Scientist: The target is a 4,5-dioxygenase from Pseudomonadota. The site spans strands, helices and loops, with a mix of charged, polar and nonpolar side chains. The binder is a nanobody, and numbering runs sequentially along each chain.

Target sequence: MTSSDIATITGWHAHVYFDASSRDAAWAFRETIERRFGASVQLGRFHERLVGPHPTWSYQIAFEPTQFADVVPWLVLHHGALDVFLHPNTGDELRDHRDAAAWIGRSYTLNLDALTP

Starting nanobody: EVQLVESGGGLVQPGGSLRLSCAASGFPFRRYGMSWVRQAPGKGLEWIGRINIGGKTNYNPSLKSLVTISRDNSKNTLYLQMNSLRAEDTATYYCAKSKLFGYDFDDDEDDFDYWGQGTTVTVSS

The predicted pose of the binder on its target:
């Protein structure tokens, strides 16, 4: 694993993972995130399909480094049965998803072929 | 306020080359993916390509041999280099800012929140 200066982190993504059986819970959680954080985070589309390296359905929460201490502990305490993939944005796309991955709940195997040049 | 200002358009001869610029302000440019889109007279919008925060580019396959997208984060500027221009490349060219910062894998129009006013390129003798 290549070490990286924290200053290279320009932002964070948290991806909430779900499937058909957890769809309603994932949507309700998304609404709770929107109410709790509002403009402090950016919420991506609610993908009922596979996108990028994600091995199941997902939506994205994007937030700035200054919001980390507000957002991440809240996710840790409130994710319930949903699993969350957290990674930094440093400009090294493969390393950010493979090596700098953090998981809230269960971890998954990413489709890393989606990230190769 | 977010502003995207394209420049560098104008009249160019067939076979010529042109570099367009998009000056960005009002947001932390280096945190966002950026795209180029064009609209030829009488046609809809055509996506040219995008460049992500790490500098990786993806292009419309039909245009890949003709264009190169680059960015200079120190100048908050996005570039489109076009070569071997043809009359069919006559269009208004727009830069667009991704709605979400960081890496984005969705190419839908709804993923852009700001566009510039456009700069017009005319390819004619």
């Amino acid at each position: 694993m290549t070490s990286s200066d924290i200053a290279t982190i320009t932002g964070w993504h948290a991806h909430v993972y779900f499937d058909a059986s957890s769809r309603d819970a994932a949507w309700a959680f998304r609404e709770t995130i929107e109410r709790r954080f509002g403009a402090s985070v950016q919420l991506g589309r609610f993908h009922e399909r596979l996108v990028g390296p994600h091995p199941t359905w997902s939506y994205q929460i994007a937030f700035e480094p200054t919001q980390f201490a507000d957002v991440v502990p809240w996710l840790v305490l409130h994710h319930g049965a949903l699993d969350v993939f957290l990674h930094p944005n440093t400009g090294d796309e493969l390393r950010d998803h493979r090596d700098a991955a953090a998981w809230i709940g269960r971890s998954y195997t990413l489709n890393l072929d989606a990230l190769t040049p | 306020e977010v502003q995207l200002v394209e420049s560098g358009g104008g009249l160019v001869q067939p076979g010529g080359s042109l570099r367009l610029s998009c000056a960005a302000s009002g947001f932390p440019f280096r945190r966002y993916g950026m795209s180029w889109v064009r609209q030829a007279p009488g046609k809809g919008l055509e996506w040219i390509g995008r460049i992500n925060i790490g500098g990786k580019t993806n292009y419309n396959p039909s245009l890949k041999s003709l264009v190169t997208i680059s960015r200079d984060n120190s100048k908050n500027t996005l570039y489109l280099q076009m070569n071997s221009l043809r009359a069919e490349d006559t269009a208004t060219y727009y830069c667009a800012k991704s709605k979400l910062f960081g890496y984005d894998f969705d190419d839908d129009e709804d993923d852009f929140d700001y566009w510039g006013q456009g700069t017009t390129v005319t390819v004619s003798s």

Colleague: Every structure and every change in binding here comes from a model's prediction, not from measurement. Each trial edits the best design so far, the baseline, and is compared with it.

Scientist: What does L100K do in the binder's CDR3?

Colleague: The starting design can't be placed reliably on the target, so the contacts of its residues, Leu100 included, are unknown. The variant is expected to be a weaker binder, and its placement is uncertain too. Leucine stays.

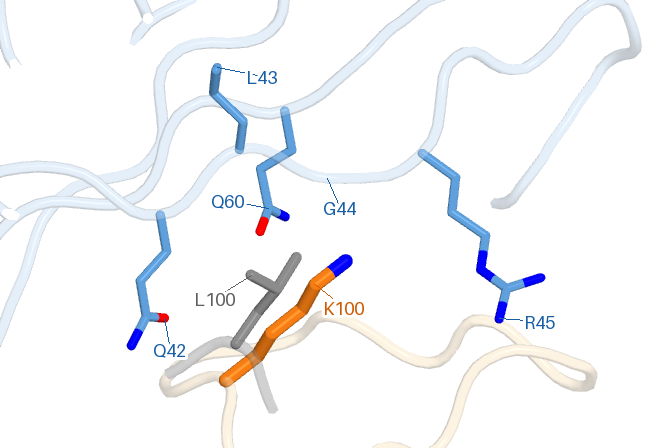
L100K, with the old side chain in gray, the new in orange, and target residues including Gln42, Gly44 and Gln60 in blue. Each close-up shows one of several predicted models, with close polar atoms joined by dashes; the text follows the consensus of the predictions, so the two can differ.

Scientist: And K56Y, in CDR2?

Colleague: Lys56 has no known partner. Tyrosine comes out behind in the prediction. It trades a positive charge for an aromatic ring, but without a dependable pose I can't say which matters.

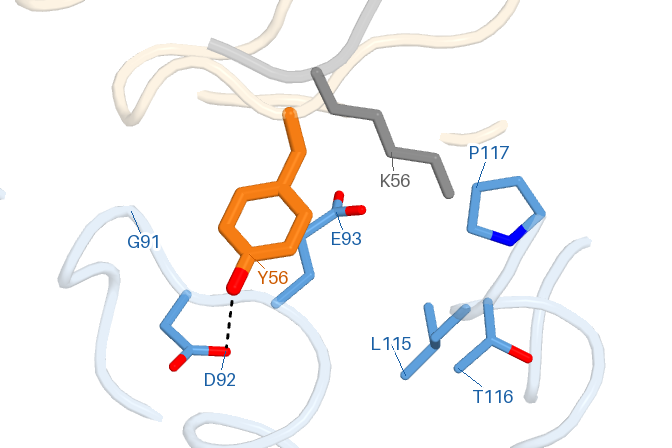
K56Y, shown with target Glu93, Leu115 and Thr116.

Scientist: What about Y32R in CDR1 together with F105D in CDR3?

Colleague: Both replace aromatic residues of unknown role with charged ones. The modelled interaction gets weaker. The complex remains unresolved, and either edit could be responsible.

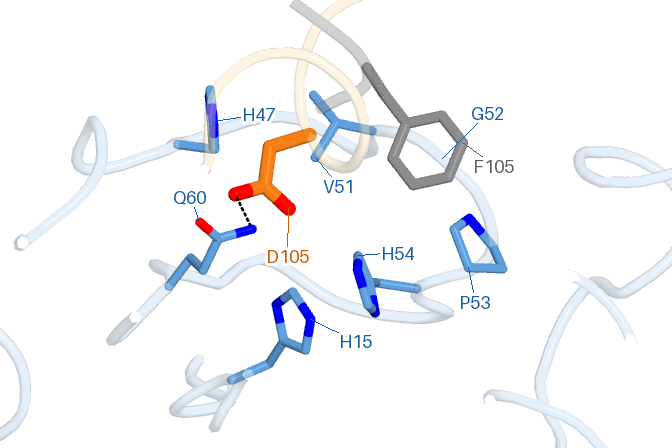
F105D, shown with target Val51, Pro53 and His54.

Scientist: How does F101N fare in CDR3?

Colleague: Exchanging the Phe101 ring for a small polar amide is predicted to be deleterious. There are no trustworthy contacts, before or after, to explain why.

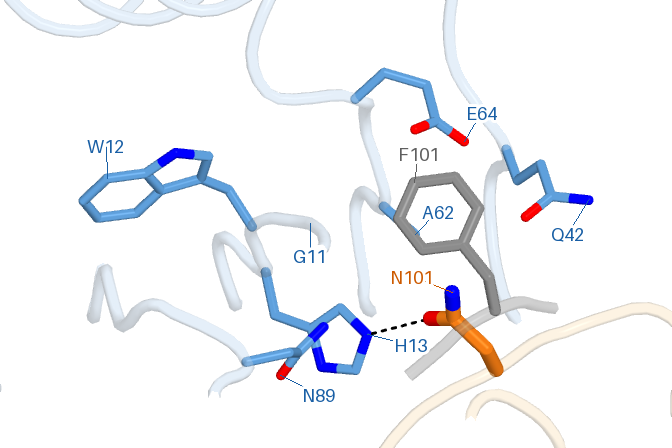
F101N, shown with target His13, Gln42 and Ala62.

Scientist: And next door, G102Q?

Colleague: This variant is expected to bind more weakly. Glycine permits backbone shapes that other residues resist, so the loop may need that freedom, though neither design has a settled pose.

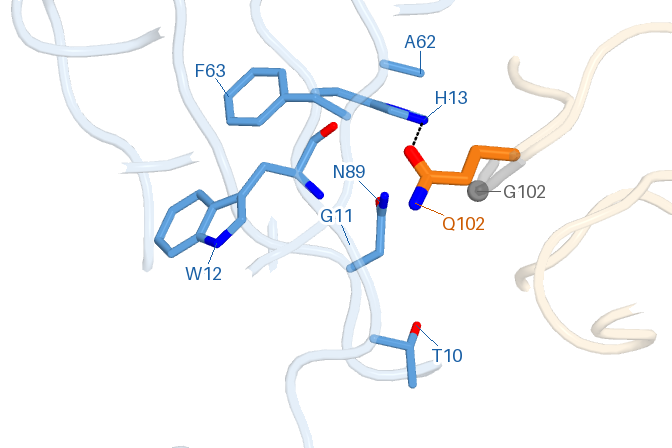
G102Q, shown with target Trp12, His13 and Asn89.

Scientist: Suppose I53V in CDR2 is paired with F101Y.

Colleague: These are conservative edits, removing a methyl group and adding a hydroxyl. Together they come out behind in the prediction. Their effects can't be separated, and the contacts remain unknown.

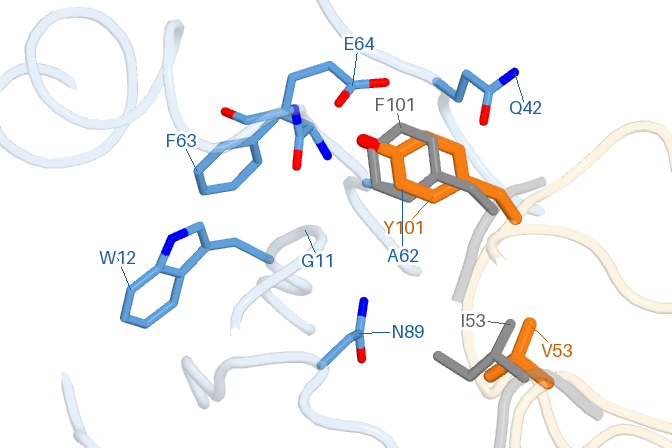
F101Y and I53V, shown with target Gln42, Glu64 and Asn89.

Scientist: What happens with G102H?

Colleague: The modelled interaction weakens, again with no reliable placement. Since glutamine also loses to glycine, I infer that this position needs flexibility or has little room.

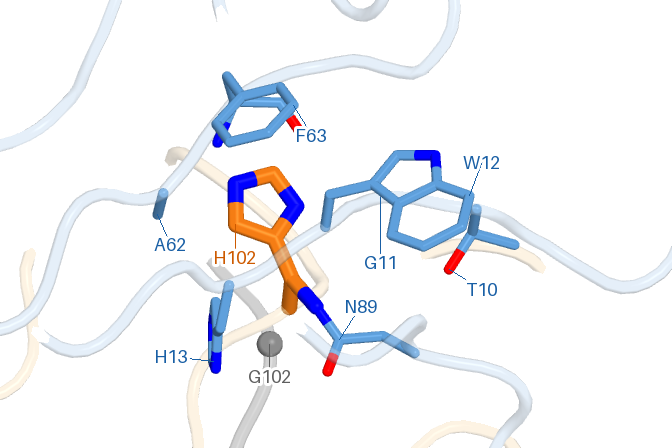
G102H, shown with target His13, Ala62 and Asn89.

Scientist: How about Y103P with D106I, both in CDR3?

Colleague: An aromatic residue becomes a rigid proline, and an acid becomes hydrophobic. The pair is predicted to be neutral and isn't carried forward. With both complexes so uncertain, a tie is poor evidence that either original residue is dispensable.

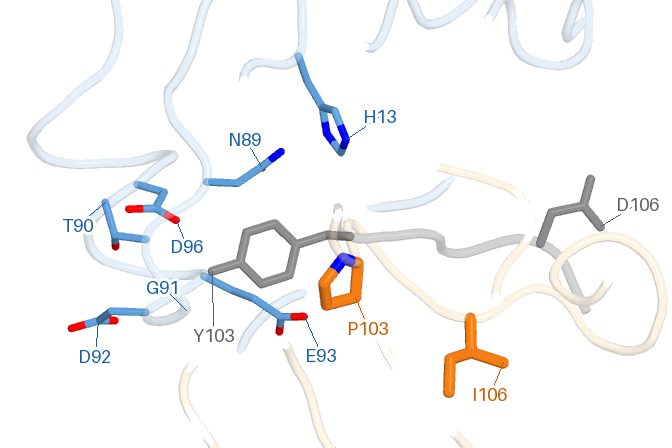
Y103P and D106I, shown with target Asn89, Glu93 and Asp96.

Scientist: What does F101R do?

Colleague: A long, positive side chain in place of the ring is expected to make a weaker binder. No dependable structure offers a reason.

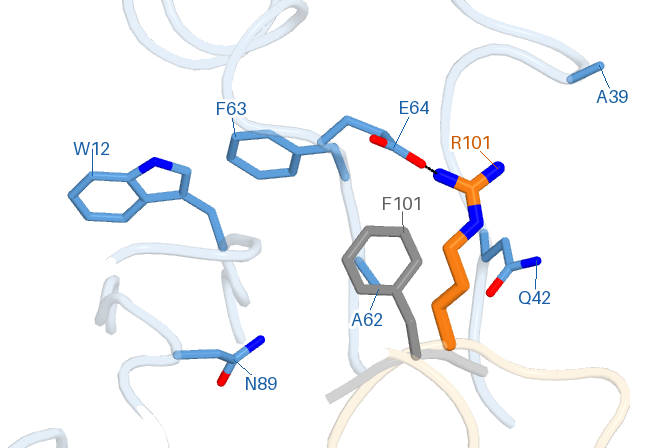
F101R, shown with target Gln42, Phe63 and Glu64.

Scientist: And Y32S?

Colleague: It comes out behind in the prediction. Serine keeps a hydroxyl but lacks the ring, and the earlier pair that removes this ring also loses. Perhaps Tyr32 supports the binder's loops, but no contacts establish that.

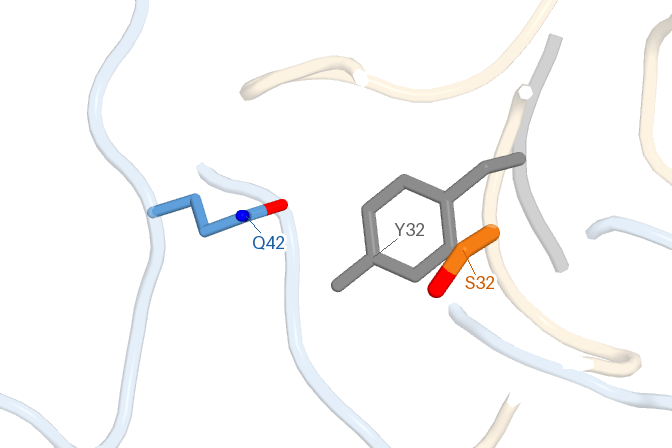
Y32S, shown with target Gln42.

Scientist: What about I53H?

Colleague: Swapping the branched, hydrophobic Ile53 for a polar ring is predicted to be deleterious. The pose is too uncertain to explain it, and the starting design remains the baseline.

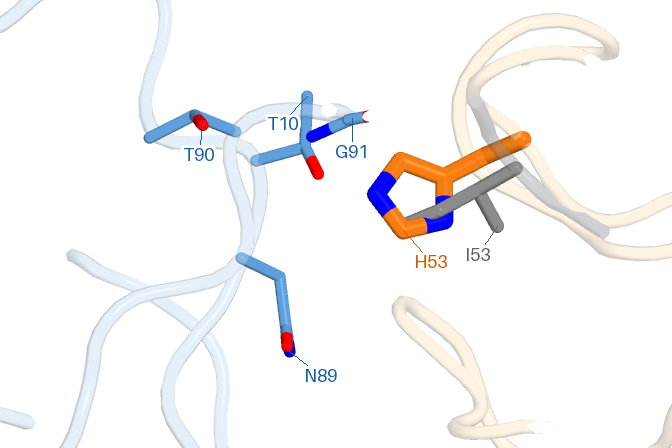
I53H, shown with target Thr10, Asn89 and Thr90.

Scientist: How does K56R compare?

Colleague: Lys56 has no contacts I can assign. With arginine, the modelled interaction gets much stronger, and this becomes the baseline. The binder now has a defined pose, with Arg56 forming a salt bridge to target Glu93 and resting against both that residue and Leu115. Lysine is positive too, so the gain probably reflects arginine's reach and its broad, flat guanidinium group.

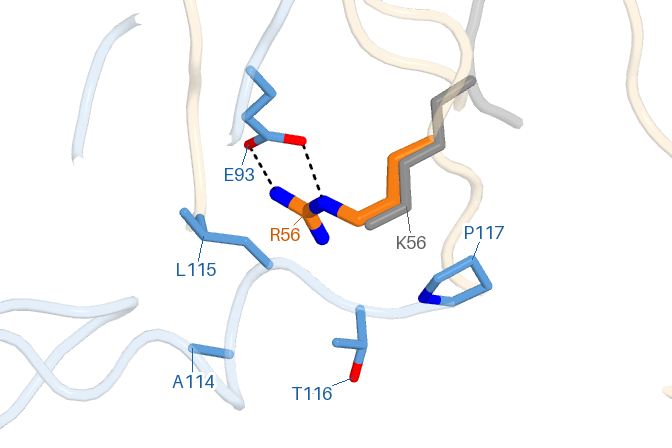
K56R, shown with target Glu93, Ala114 and Leu115.

Scientist: From there, what does R56H do?

Colleague: It replaces the arginine that lies against target Glu93 and Leu115. The variant is expected to be a far weaker binder. Histidine still touches Glu93 and hydrogen-bonds to it and to the Leu115 backbone, while binder Tyr103 gains a bond to the Glu93 backbone. The salt bridge is gone, however. Taken with lysine and tyrosine, this suggests the position needs charge and shape together.

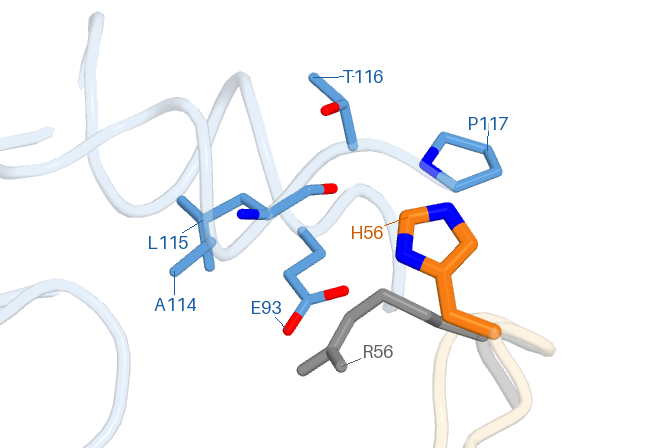
R56H, shown with target Glu93, Ala114 and Leu115.

Scientist: And R30Y, in CDR1?

Colleague: Arg30 leans on target Thr10. The edit is predicted to be neutral, so arginine stays. Tyrosine makes the same contact, which apparently doesn't depend on charge.

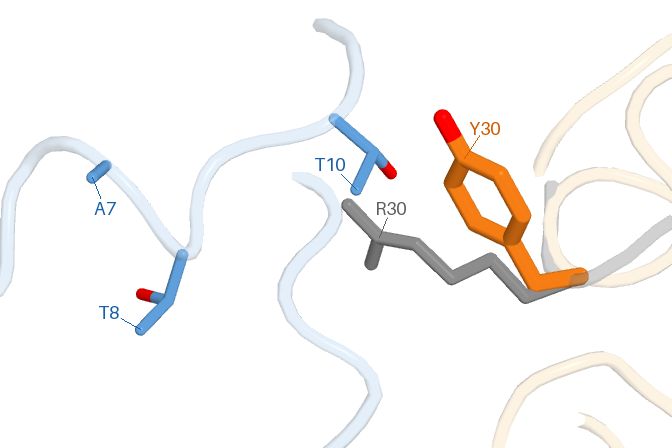
R30Y, shown with target Ala7, Thr8 and Thr10.

Scientist: What about F101L combined with F105R?

Colleague: Phe101 lies against target Gln42, Ala62, Phe63 and Glu64, and its backbone hydrogen-bonds to His13 and Gln42. Phe105 contacts target Gly52, Pro53 and Leu115. The pair comes out level in the prediction and isn't kept.

Leu101 retains the backbone bonds and still meets target Phe63 and Glu64, whereas Arg105 only grazes target Arg45 and Gln60. Binder Glu109 takes over from Asp108 in a salt bridge to target Arg45, and binder Arg56 loses its packing against Glu93. Gains and losses may be cancelling.

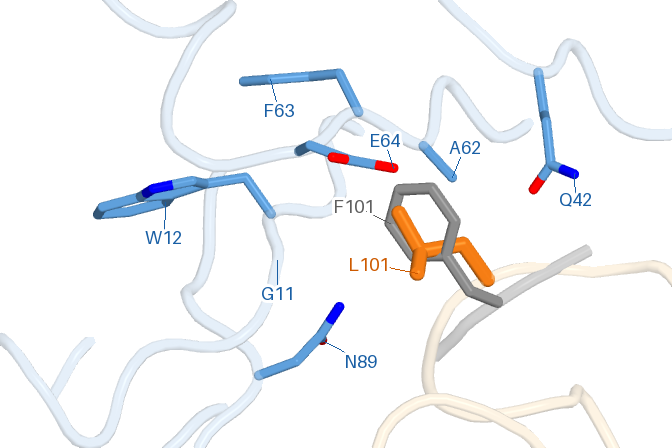
F101L, shown with target Gln42, Phe63 and Glu64.

Scientist: What happens with Y103R?

Colleague: Tyr103 nestles among target His87, Asn89, Gly91, Glu93, Asp96 and His97, hydrogen-bonding to Asp96 and the backbones of Gly91 and Asp92. The edit is predicted to be strongly deleterious, and the binder no longer has a reliable pose. Nearby acids might seem to invite arginine, but the pocket probably needs the ring's shape and a well-placed hydroxyl. The earlier tie involving proline comes from a baseline with no defined pose to lose.

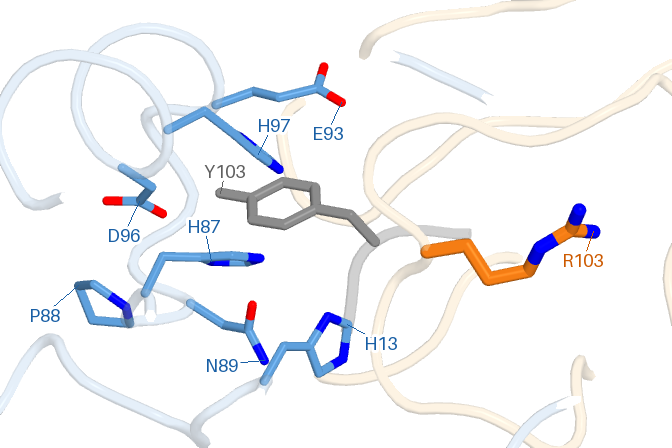
Y103R laid onto the earlier design's pose, shown with target His87, Glu93, Asp96 and His97.

Scientist: How does F101A fare?

Colleague: It removes the ring that touches target Gln42 and Ala62 through Glu64. The variant comes out ahead in the prediction and becomes the baseline. Ala101 gives up that packing but keeps the backbone bonds to target His13 and Gln42, and binder Asp108 gains a hydrogen bond to target His47.

The backbone seems to do the work here, and a small side chain may let it settle. That fits the tie involving leucine. Asparagine, arginine and the pair containing tyrosine all lose, perhaps because polar groups suit the spot poorly, though those comparisons precede Arg56.

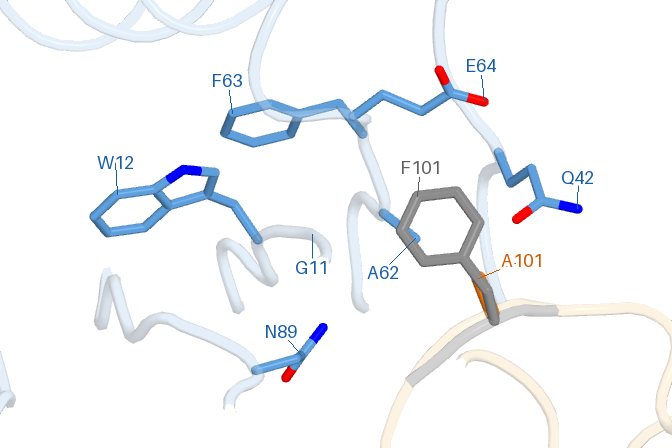
F101A, shown with target Gln42, Ala62, Phe63 and Glu64.

Scientist: And D104G with F105Y?

Colleague: Asp104 has no consistent contact with the target, while Phe105 sits against target Gly52, Pro53 and Leu115. The pair is predicted to be beneficial and is carried forward. Gly104 just brushes target Gln60. Tyr105 lies against target Val51, Gly52, His54 and Gln60, and hydrogen-bonds to His54.

Elsewhere, binder Arg56 gains a hydrogen bond to the target's Ala114 backbone, and binder Leu100 reaches target Gly44 and Gln60. Binder Arg30 and Ile53 lose their packing against target Thr10 and Asn89, respectively, and binder Arg31 loses a salt bridge to target Glu64. The new hydroxyl may anchor the ring while glycine lets the loop adjust, but neither edit can be credited alone.

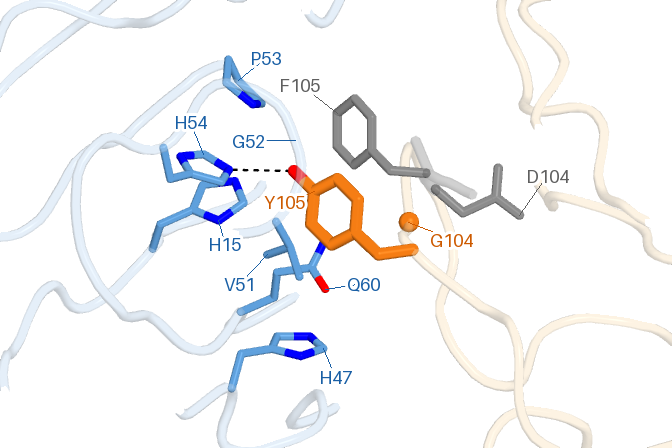
F105Y and D104G, shown with target Val51, Gly52, His54 and Gln60.

Scientist: Which design is best overall?

Colleague: The one carrying K56R, F101A, D104G and F105Y. It is expected to be a far stronger binder than the start, and its interface is predicted with confidence.

Final sequence: EVQLVESGGGLVQPGGSLRLSCAASGFPFRRYGMSWVRQAPGKGLEWIGRINIGGRTNYNPSLKSLVTISRDNSKNTLYLQMNSLRAEDTATYYCAKSKLAGYGYDDDEDDFDYWGQGTTVTVSS

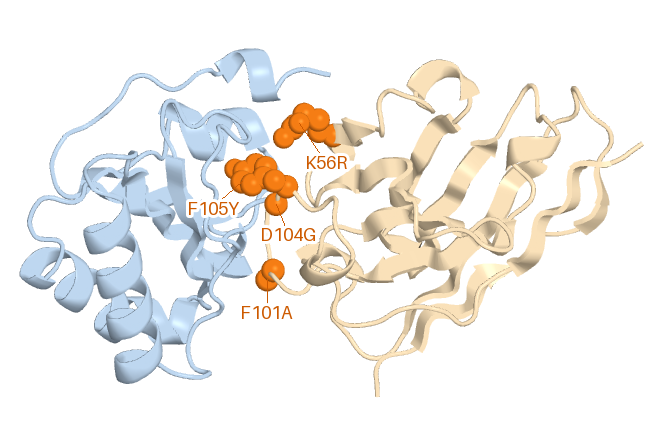
The whole final complex, with the target in pale blue, the binder in pale orange, and side chains that differ from the start as orange spheres.

Scientist: So what does this target want from a binder?

Colleague: The predictions most clearly favor arginine at binder position 56, pairing with target Glu93 beside Ala114 and Leu115, and tyrosine at 103, filling the pocket around target His87, Asp96 and His97. Along CDR3 they favor leucine at 100 against target Gln42 through Gly44, a small alanine at 101 with its backbone bonded to target His13 and Gln42, and glycine at 102. Glycine at 104 and tyrosine at 105 are favored as a pair, with the tyrosine reaching target His54.

Polar contacts complete the modelled interface, although no trial tests them directly. Binder Asp107 forms salt bridges with target Arg45 and Arg49, and binder Asp111 also pairs with Arg45. Binder Asn52 hydrogen-bonds to target Glu93, and the backbone of binder Lys99 to target Gln42.

Above all, the predictions argue against replacing the binder's Arg56 or Tyr103. With less structural support, they also disfavor lysine at 100, asparagine or arginine at 101, larger residues at 102, serine at 32 and histidine at 53. Around this target's acidic patch, they favor side chains whose shape fits, and a positive charge alone is not enough.